# Shaping a minibinder for an MD-2-related lipid-recognition protein

The target is an MD-2-related lipid-recognition domain-containing protein from Bruchini, possibly a single domain of it: MIMKTPTAILTLLFYLQLVQCSYDEAVEFKDTNVNILALYRCEDESISNFHDIELKNDGENKWAYFTIKLDEDFDETFMVRMTADQWDNGAWQENVYSTEGSFCNMIEQYGHDFYKNFREHMNPPLPEVCKYEKGDYTLNDFTCTPKDFDIPSMLMGTFKVNLEIINPAEEKIACVVCELEISAG

The starting design is a 66-residue minibinder: MSKKELLAAFYIVEELKITLKLKDENGKEVEVYFDDENNSVVLKTSDGIITRLKRDYYRKLAKKYL

Predicted complex (target, then binder):
């Protein structure tokens, strides 16, 4: 555990060389294949704000349908919490990946094209500014692809993803589970 | 940042137990460190987005790319 100065320098130079080599390669989420296997409400939930969830398959694409009832105005103070379990060797490896932060920040910075498509397919349509009036919103005939996102892919394999929306009072207002398979394209 | 750059950073913070302050392509600061209690790397952006990856998971990814 105690490293002498020459050894520490060599170790750091080795890691810096690895970083330099990676500049010549780009593996991005947009170049992956994503197969959505299932979409449903979280099991432990009496949350009624997110309902009528359906995933329809036309043989080539999968289409999502759901309704969200906003009981309060939505803005940048609303948070997302996402966790992913990975199916590996016949068992779920729990919470191998997680992320959390403001919904508005995440969508605007990492999912711009997804967000545009999402807003426009919602009924009533959501405004471009991430600030929504309370009311009932229905999504019909929604589909997206990995090309709608510009982030490095840190997810590869079969996952069960739990996604929660949390208001400023720390209350869950939506909870959905998405089972999906991500592979190199 | 590319996937390889992130994976290399994960190994550095895991081994050296330091905090790295990196920048993405937009100049936004990303803080990376290893959380021994949860056996995970943590990435924290300046706008408050926090991401965690378990050690065994990112090491498995690294075998494919390094």
């Amino acid at each position: 555990m105690i490293m002498k100065t020459p050894t520490a320098i060599l170790t750091l130079l080795f890691y810096l060389q690895l970083v330099q080599c990676s500049y010549d390669e780009a593996v991005e989420f947009k170049d992956t294949n994503v197969n959505i296997l299932a979409l449903y409400r979280c099991e432990d939930e009496s949350i009624s704000n997110f309902h009528d969830i359906e995933l329809k398959n036309d043989g080539e694409n999968k289409w999502a349908y759901f309704t969200i009832k906003l009981d309060e105005d939505f803005d940048e103070t609303f948070m997302v919490r996402m966790t992913a379990d990975q199916w590996d060797n016949g068992a779920w490896q729990e919470n191998v990946y997680s992320t959390e932060g403001s919904f508005c920040n995440m969508i605007e910075q990492y999912g711009h094209d997804f967000y545009k498509n999402f807003r426009e397919h919602m009924n009533p349509p959501l405004p471009e500014v991430c600030k929504y009036e309370k009311g009932d919103y229905t999504l019909n005939d929604f589909t997206c692809t990995p090309k709608d996102f510009d982030i490095p892919s840190m997810l590869m394999g079969t996952f069960k993803v739990n996604l929660e929306i949390i208001n400023p009072a720390e209350e869950k207002i939506a909870c959905v589970v998405c089972e999906l398979e991500i592979s190199a394209g | 940042m590319s996937k390889k750059e992130l994976l290399a950073a994960f190994y550095i913070v895991e081994e050296l137990k330091i905090t790295l302050k990196l920048k993405d392509e937009n100049g936004k600061e990303v803080e990376v460190y290893f959380d021994d209690e949860n056996n995970s790397v943590v990435l924290k952006t300046s706008d408050g987005i926090i991401t965690r990856l378990k050690r065994d998971y990112y090491r498995k990814l690294a075998k494919k790319y390094l």

The binder's fourth strand pairs with the target strand running from Val96 to Glu100, beside a target helix carrying Asn105, Met106 and Tyr110. Both binder helices touch the target loop from Pro152 to Met156, and the first also reaches the target's N-terminal helix at Tyr15. All structures and binding effects described here come from computation rather than measurement.

## The binder's first helix

The verdict on the Ile12Val mutant is a predicted binder equivalent to the starting design. The binder's isoleucine rests on target Tyr15, whereas the shorter valine meets target Leu12. One small hydrophobic contact seems to substitute for another, and the starting design stays in place.

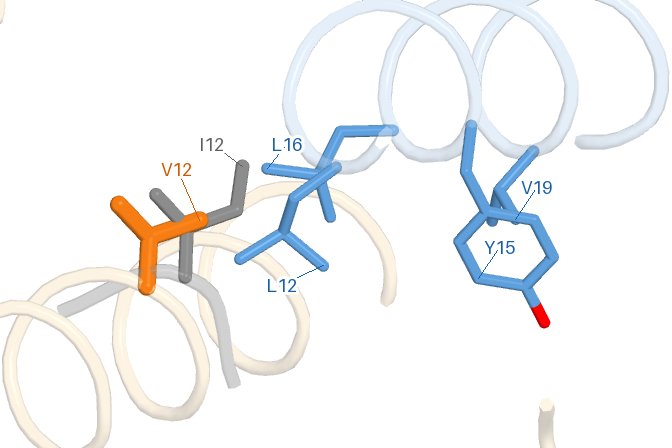
Ile12Val near target Leu12, Tyr15, Leu16 and Val19, with the old side chain gray, the new one orange and target residues blue. Each close-up shows one of several predicted models, with close polar atoms joined by dashes; the text follows the consensus of the predictions, so the two can differ.

In the Glu15Leu mutant, predicted recognition of the target is intact. Neither side chain holds a steady contact with the target, so the added hydrophobic surface has no partner. Binder Ala8 picks up target Val19 and binder Ile49 picks up target Gln109, without evident benefit.

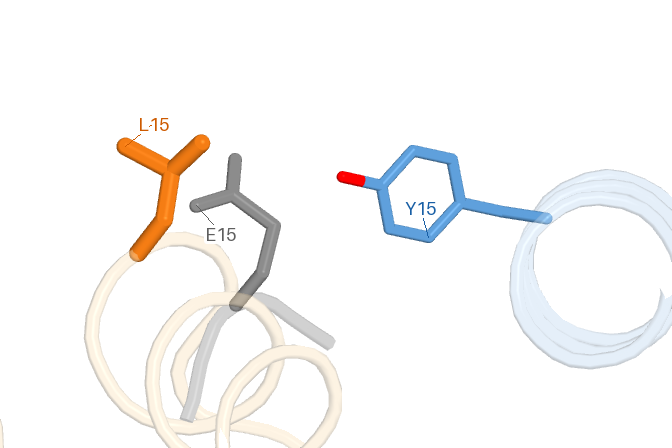
Glu15Leu, shown with target Tyr15.

With Lys4Val, computed affinity is maintained. The lysine has no lasting partner, while valine settles against target Val19. The pairing is chemically sensible but apparently too minor to matter.

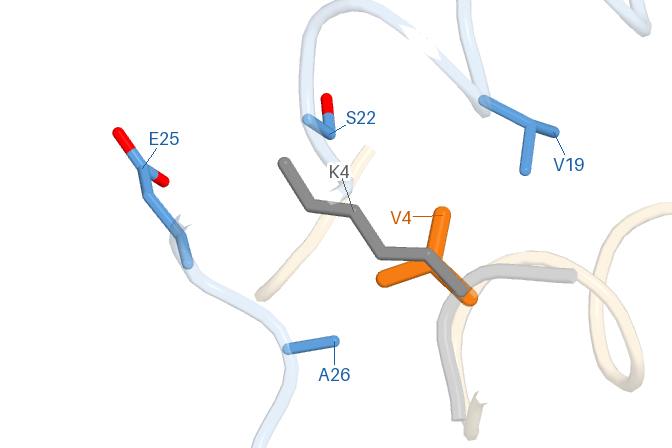
Lys4Val, with target Val19, Ser22, Glu25 and Ala26.

For the Glu15Asp mutant, modelled binding persists essentially unchanged. Aspartate keeps the negative charge on a shorter arm and, like glutamate, does not engage the target.

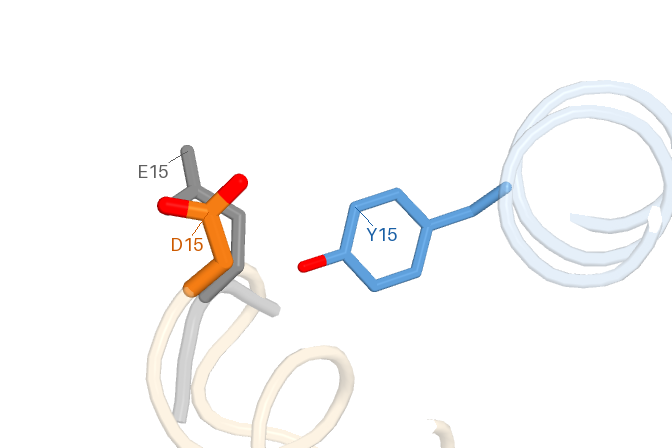
Glu15Asp, shown with target Tyr15.

Glu15Ala is likewise predicted to be an equivalent binder. Alanine finds no partner, although binder Lys28 now leans on target Gln109. Since acidic, bulky hydrophobic and small residues all fare alike, binder position 15 probably contributes little. None of these mutations is kept.

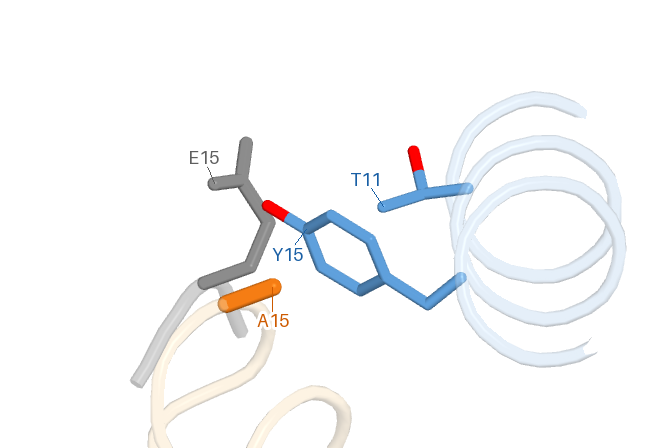
Glu15Ala, with target Thr11 and Tyr15.

## The pairing strand and the adjoining helix

In the Leu53Phe mutant, predicted recognition is better. Leucine on the binder's fourth strand lies against target Tyr97 and Met154, and phenylalanine keeps both partners as the pose shifts. The broader ring plausibly fills the space between an aromatic residue and a flexible methionine more completely. This becomes the best design so far.

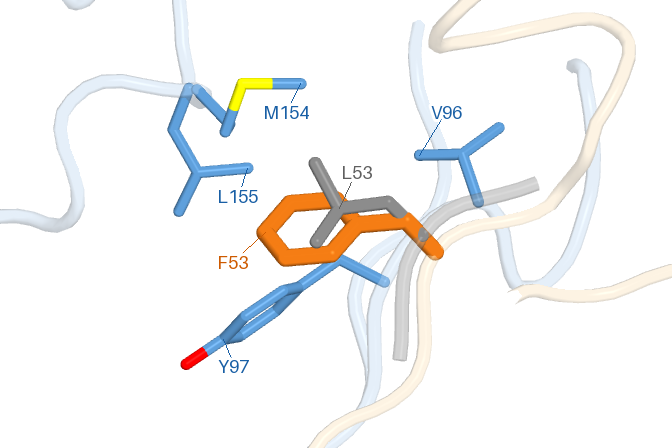
Leu53Phe, with target Val96, Tyr97, Met154 and Leu155.

Adding Glu5Asp leaves computed affinity about the same. This glutamate in the binder's first helix only grazes target Tyr15, and aspartate has no steady contact. The pose moves, with binder Tyr57 gaining target Leu155 and binder Ala8 losing target Leu18. The mutation is dropped.

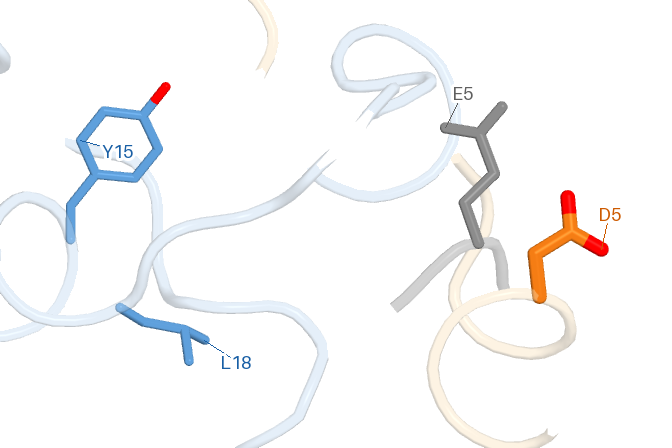
Glu5Asp, with target Tyr15 and Leu18.

For the Thr51His mutant, modelled binding improves. Threonine, on the same face of the binder strand as Phe53, contacts target Tyr97 and Thr99 and hydrogen bonds to the latter. Histidine retains those contacts, reaches target Phe29 and Tyr110, and hydrogen bonds to Tyr97, Thr99 and Tyr110.

An imidazole offers both a flat face and polar nitrogens, which likely suits this mixture of aromatic rings and hydroxyls. The pose also adjusts, bringing binder Ile50 against target Glu100 and binder Tyr57 against target Leu155. Leu53Phe + Thr51His is now the best design so far.

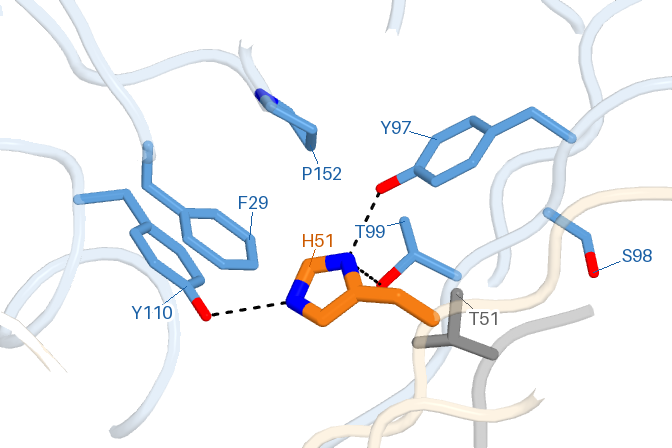
Thr51His, with target Phe29, Tyr97, Ser98, Thr99, Tyr110 and Pro152.

The verdict on Phe53Thr is a weaker predicted binder. In the best design so far, the ring touches target Tyr97, Met154 and Leu155, but threonine only brushes Val96 and Tyr97. The pose changes, and binder Lys3 and Leu6 swap partners along the target loop. Taken with the leucine result, this suggests that the position needs hydrophobic bulk, and phenylalanine stays.

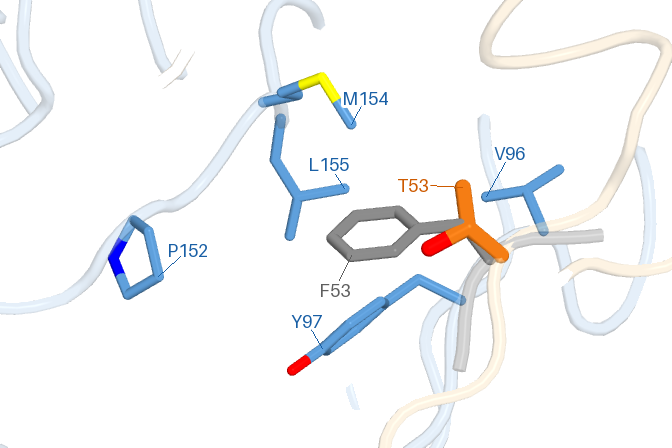
Phe53Thr, with target Val96, Tyr97, Pro152, Met154 and Leu155.

## The first helix and the second strand

In the Leu16Lys mutant, predicted recognition is preserved. The binder's leucine barely reaches target Leu12 and Leu16, and lysine holds no contact, so there is probably little packing to lose. Binder Glu5 newly touches target Cys21, but the mutation is not retained.

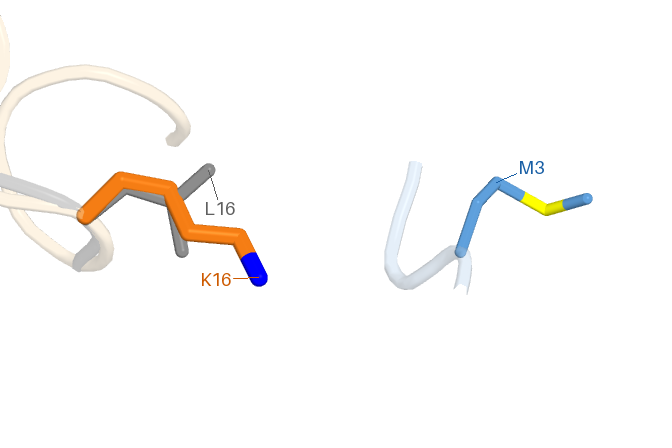
Leu16Lys and target Met3, with the old binder laid onto the new pose.

With Lys28Arg, computed affinity holds level. At this stage the lysine on the binder's second strand has no steady partner, while arginine lies against target Gln109. That extra contact brings no clear advantage, so lysine remains.

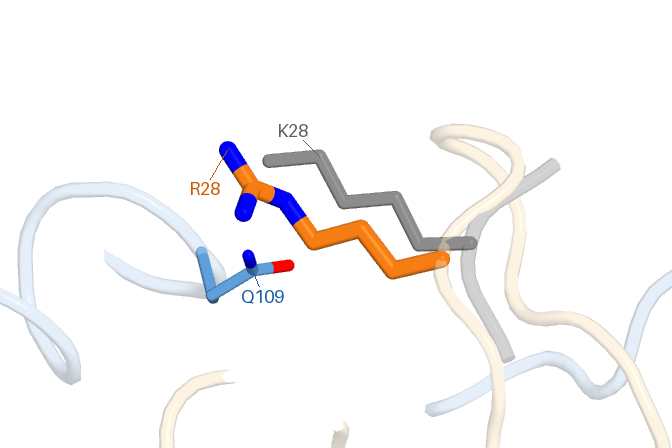
Lys28Arg, shown with target Gln109.

For the Ile12Tyr mutant, modelled binding is about unchanged. Isoleucine now nestles against target Tyr15, Leu16 and Val19, whereas tyrosine only skims Leu12 and Tyr15. In the shifted pose, binder Lys3 gains target Met154 and binder Leu6 gains target Pro152, which may compensate. Valine was also tolerated, so a precise fit here seems unnecessary. Isoleucine stays.

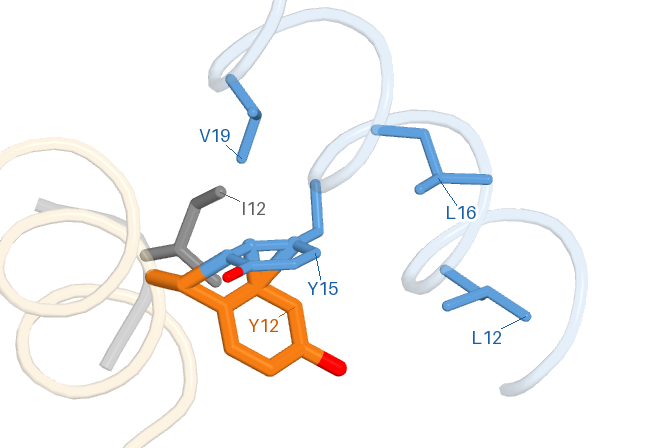
Ile12Tyr, with target Leu12, Tyr15, Leu16 and Val19.

Phe10His is predicted to be a far poorer binder. Phenylalanine in the binder's first helix sits on target Met154, and histidine has no steady target contact. As the pose moves, binder Leu6 and Leu7 also leave Met154, and binder Lys3 loses its hydrogen bond to the backbone of target Ser153.

New contacts from binder Lys60 and Leu61 to target Leu155, and from binder Tyr65 to target Ser153, do not make up the difference. The likely cause is that a polar ring disrupts the hydrophobic cluster around the methionine, a quite different setting from the hydroxyls around binder His51. The mutation is discarded.

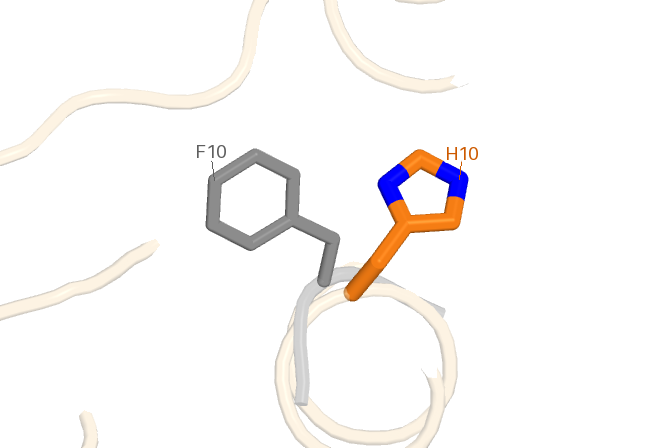
Phe10His, with the old binder laid onto the new pose and no target residue close enough to draw.

In the Ala8Pro mutant, predicted recognition is poorer. Alanine touches target Tyr15, while proline meets target Val19 and Gln20. The pose shifts, and binder Lys3, Leu6 and Leu7 gain contacts with target Tyr23, Pro152 and Val19, respectively. Proline cannot donate a backbone hydrogen bond, so distortion of the binder helix may outweigh those additions. Alanine is kept.

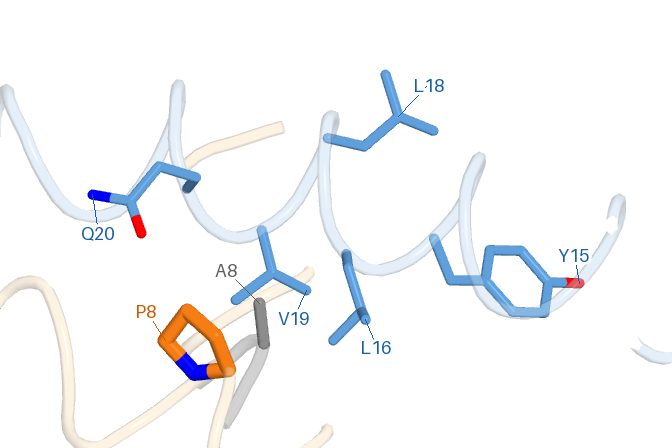
Ala8Pro, with target Tyr15, Leu16, Leu18, Val19 and Gln20.

## The second helix, a loop and the pairing strand

With Tyr57Phe, computed affinity worsens. Either ring on the binder's second helix packs against target Gln86, Val96, Leu155 and Phe159, but only tyrosine hydrogen bonds to the backbone of target Met154 and Met156. Without the hydroxyl the pose shifts: binder Leu6 and Phe10 lose Met154, and binder Lys3 loses its bond to target Ser153. The hydroxyl appears to hold the target loop in register with the binder, and tyrosine stays.

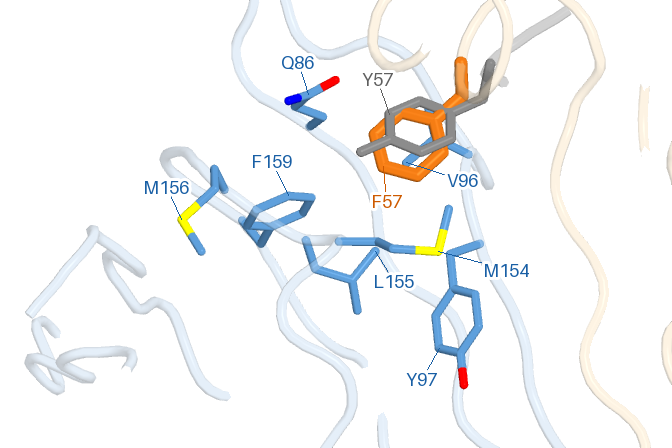
Tyr57Phe, with target Gln86, Val96, Tyr97, Met154, Leu155, Met156 and Phe159.

For the Glu25Lys mutant, modelled binding remains much the same. The glutamate, in a binder loop, touches target Ala26 and forms a salt bridge with target Lys30. Lysine pairs with target Asp150 instead. Trading one salt bridge for another plausibly explains the tie, and the mutation is not carried forward.

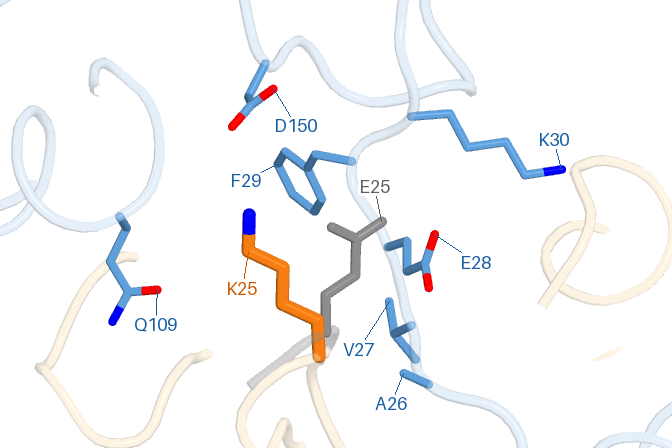
Glu25Lys, with target Ala26, Val27, Glu28, Phe29, Lys30, Gln109 and Asp150.

The verdict on Arg52Ala is an impaired binder by prediction. Both residues make the same main-chain hydrogen bond to target Ser98, and the only contact lost is between binder Tyr57 and target Leu155. The contacts do not really explain the drop, although alanine's lower preference for strands could contribute. Arginine is retained.

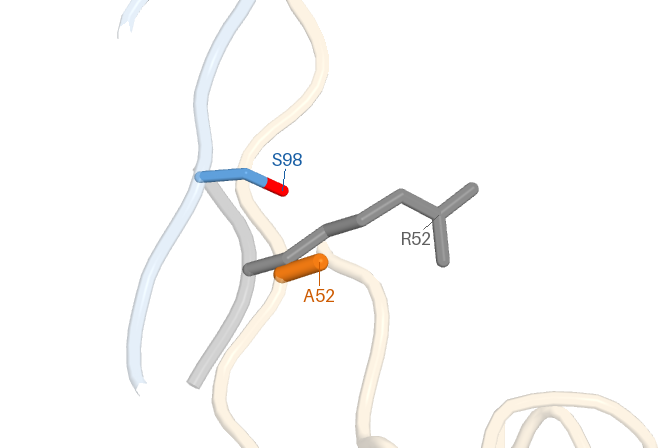
Arg52Ala, shown with target Ser98.

## The whole interface

The best design overall is Leu53Phe + Thr51His. It is predicted to bind far better than the starting design, and its interface is modelled with confidence.

Its sequence is: MSKKELLAAFYIVEELKITLKLKDENGKEVEVYFDDENNSVVLKTSDGIIHRFKRDYYRKLAKKYL

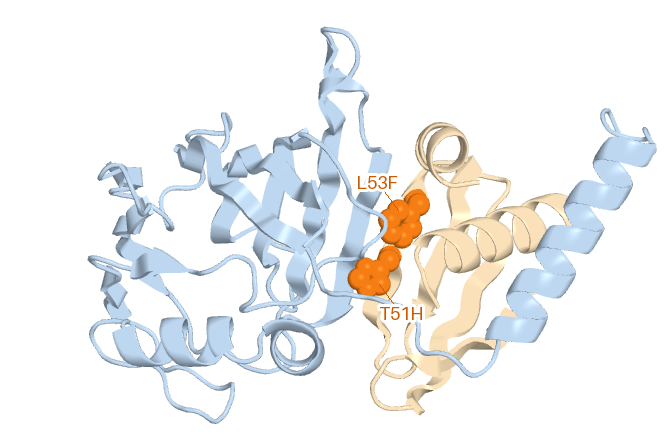
The final complex, with the target pale blue, the binder pale orange and the side chains that differ from the start as orange spheres.

The predictions favor a binder strand that pairs with target Val96 to Glu100 and presents two rings. At binder position 51, that means histidine, which can both pack and hydrogen bond around target Tyr97, Thr99 and Tyr110. At 53, it means a large hydrophobe such as phenylalanine against target Tyr97, Met154 and Leu155.

The target loop around Met154 is the other anchor. There the models prefer a nonpolar ring at binder position 10 and a tyrosine at 57, whose hydroxyl reaches the loop's backbone. Binder positions 4, 5, 12, 15, 16, 25 and 28 tolerate the substitutions tried, with no clear predicted gain.

The changes to avoid, by these predictions, are a polar ring at binder position 10, a small polar residue at 53, loss of the hydroxyl at 57, proline at 8 within the helix, and alanine in place of Arg52.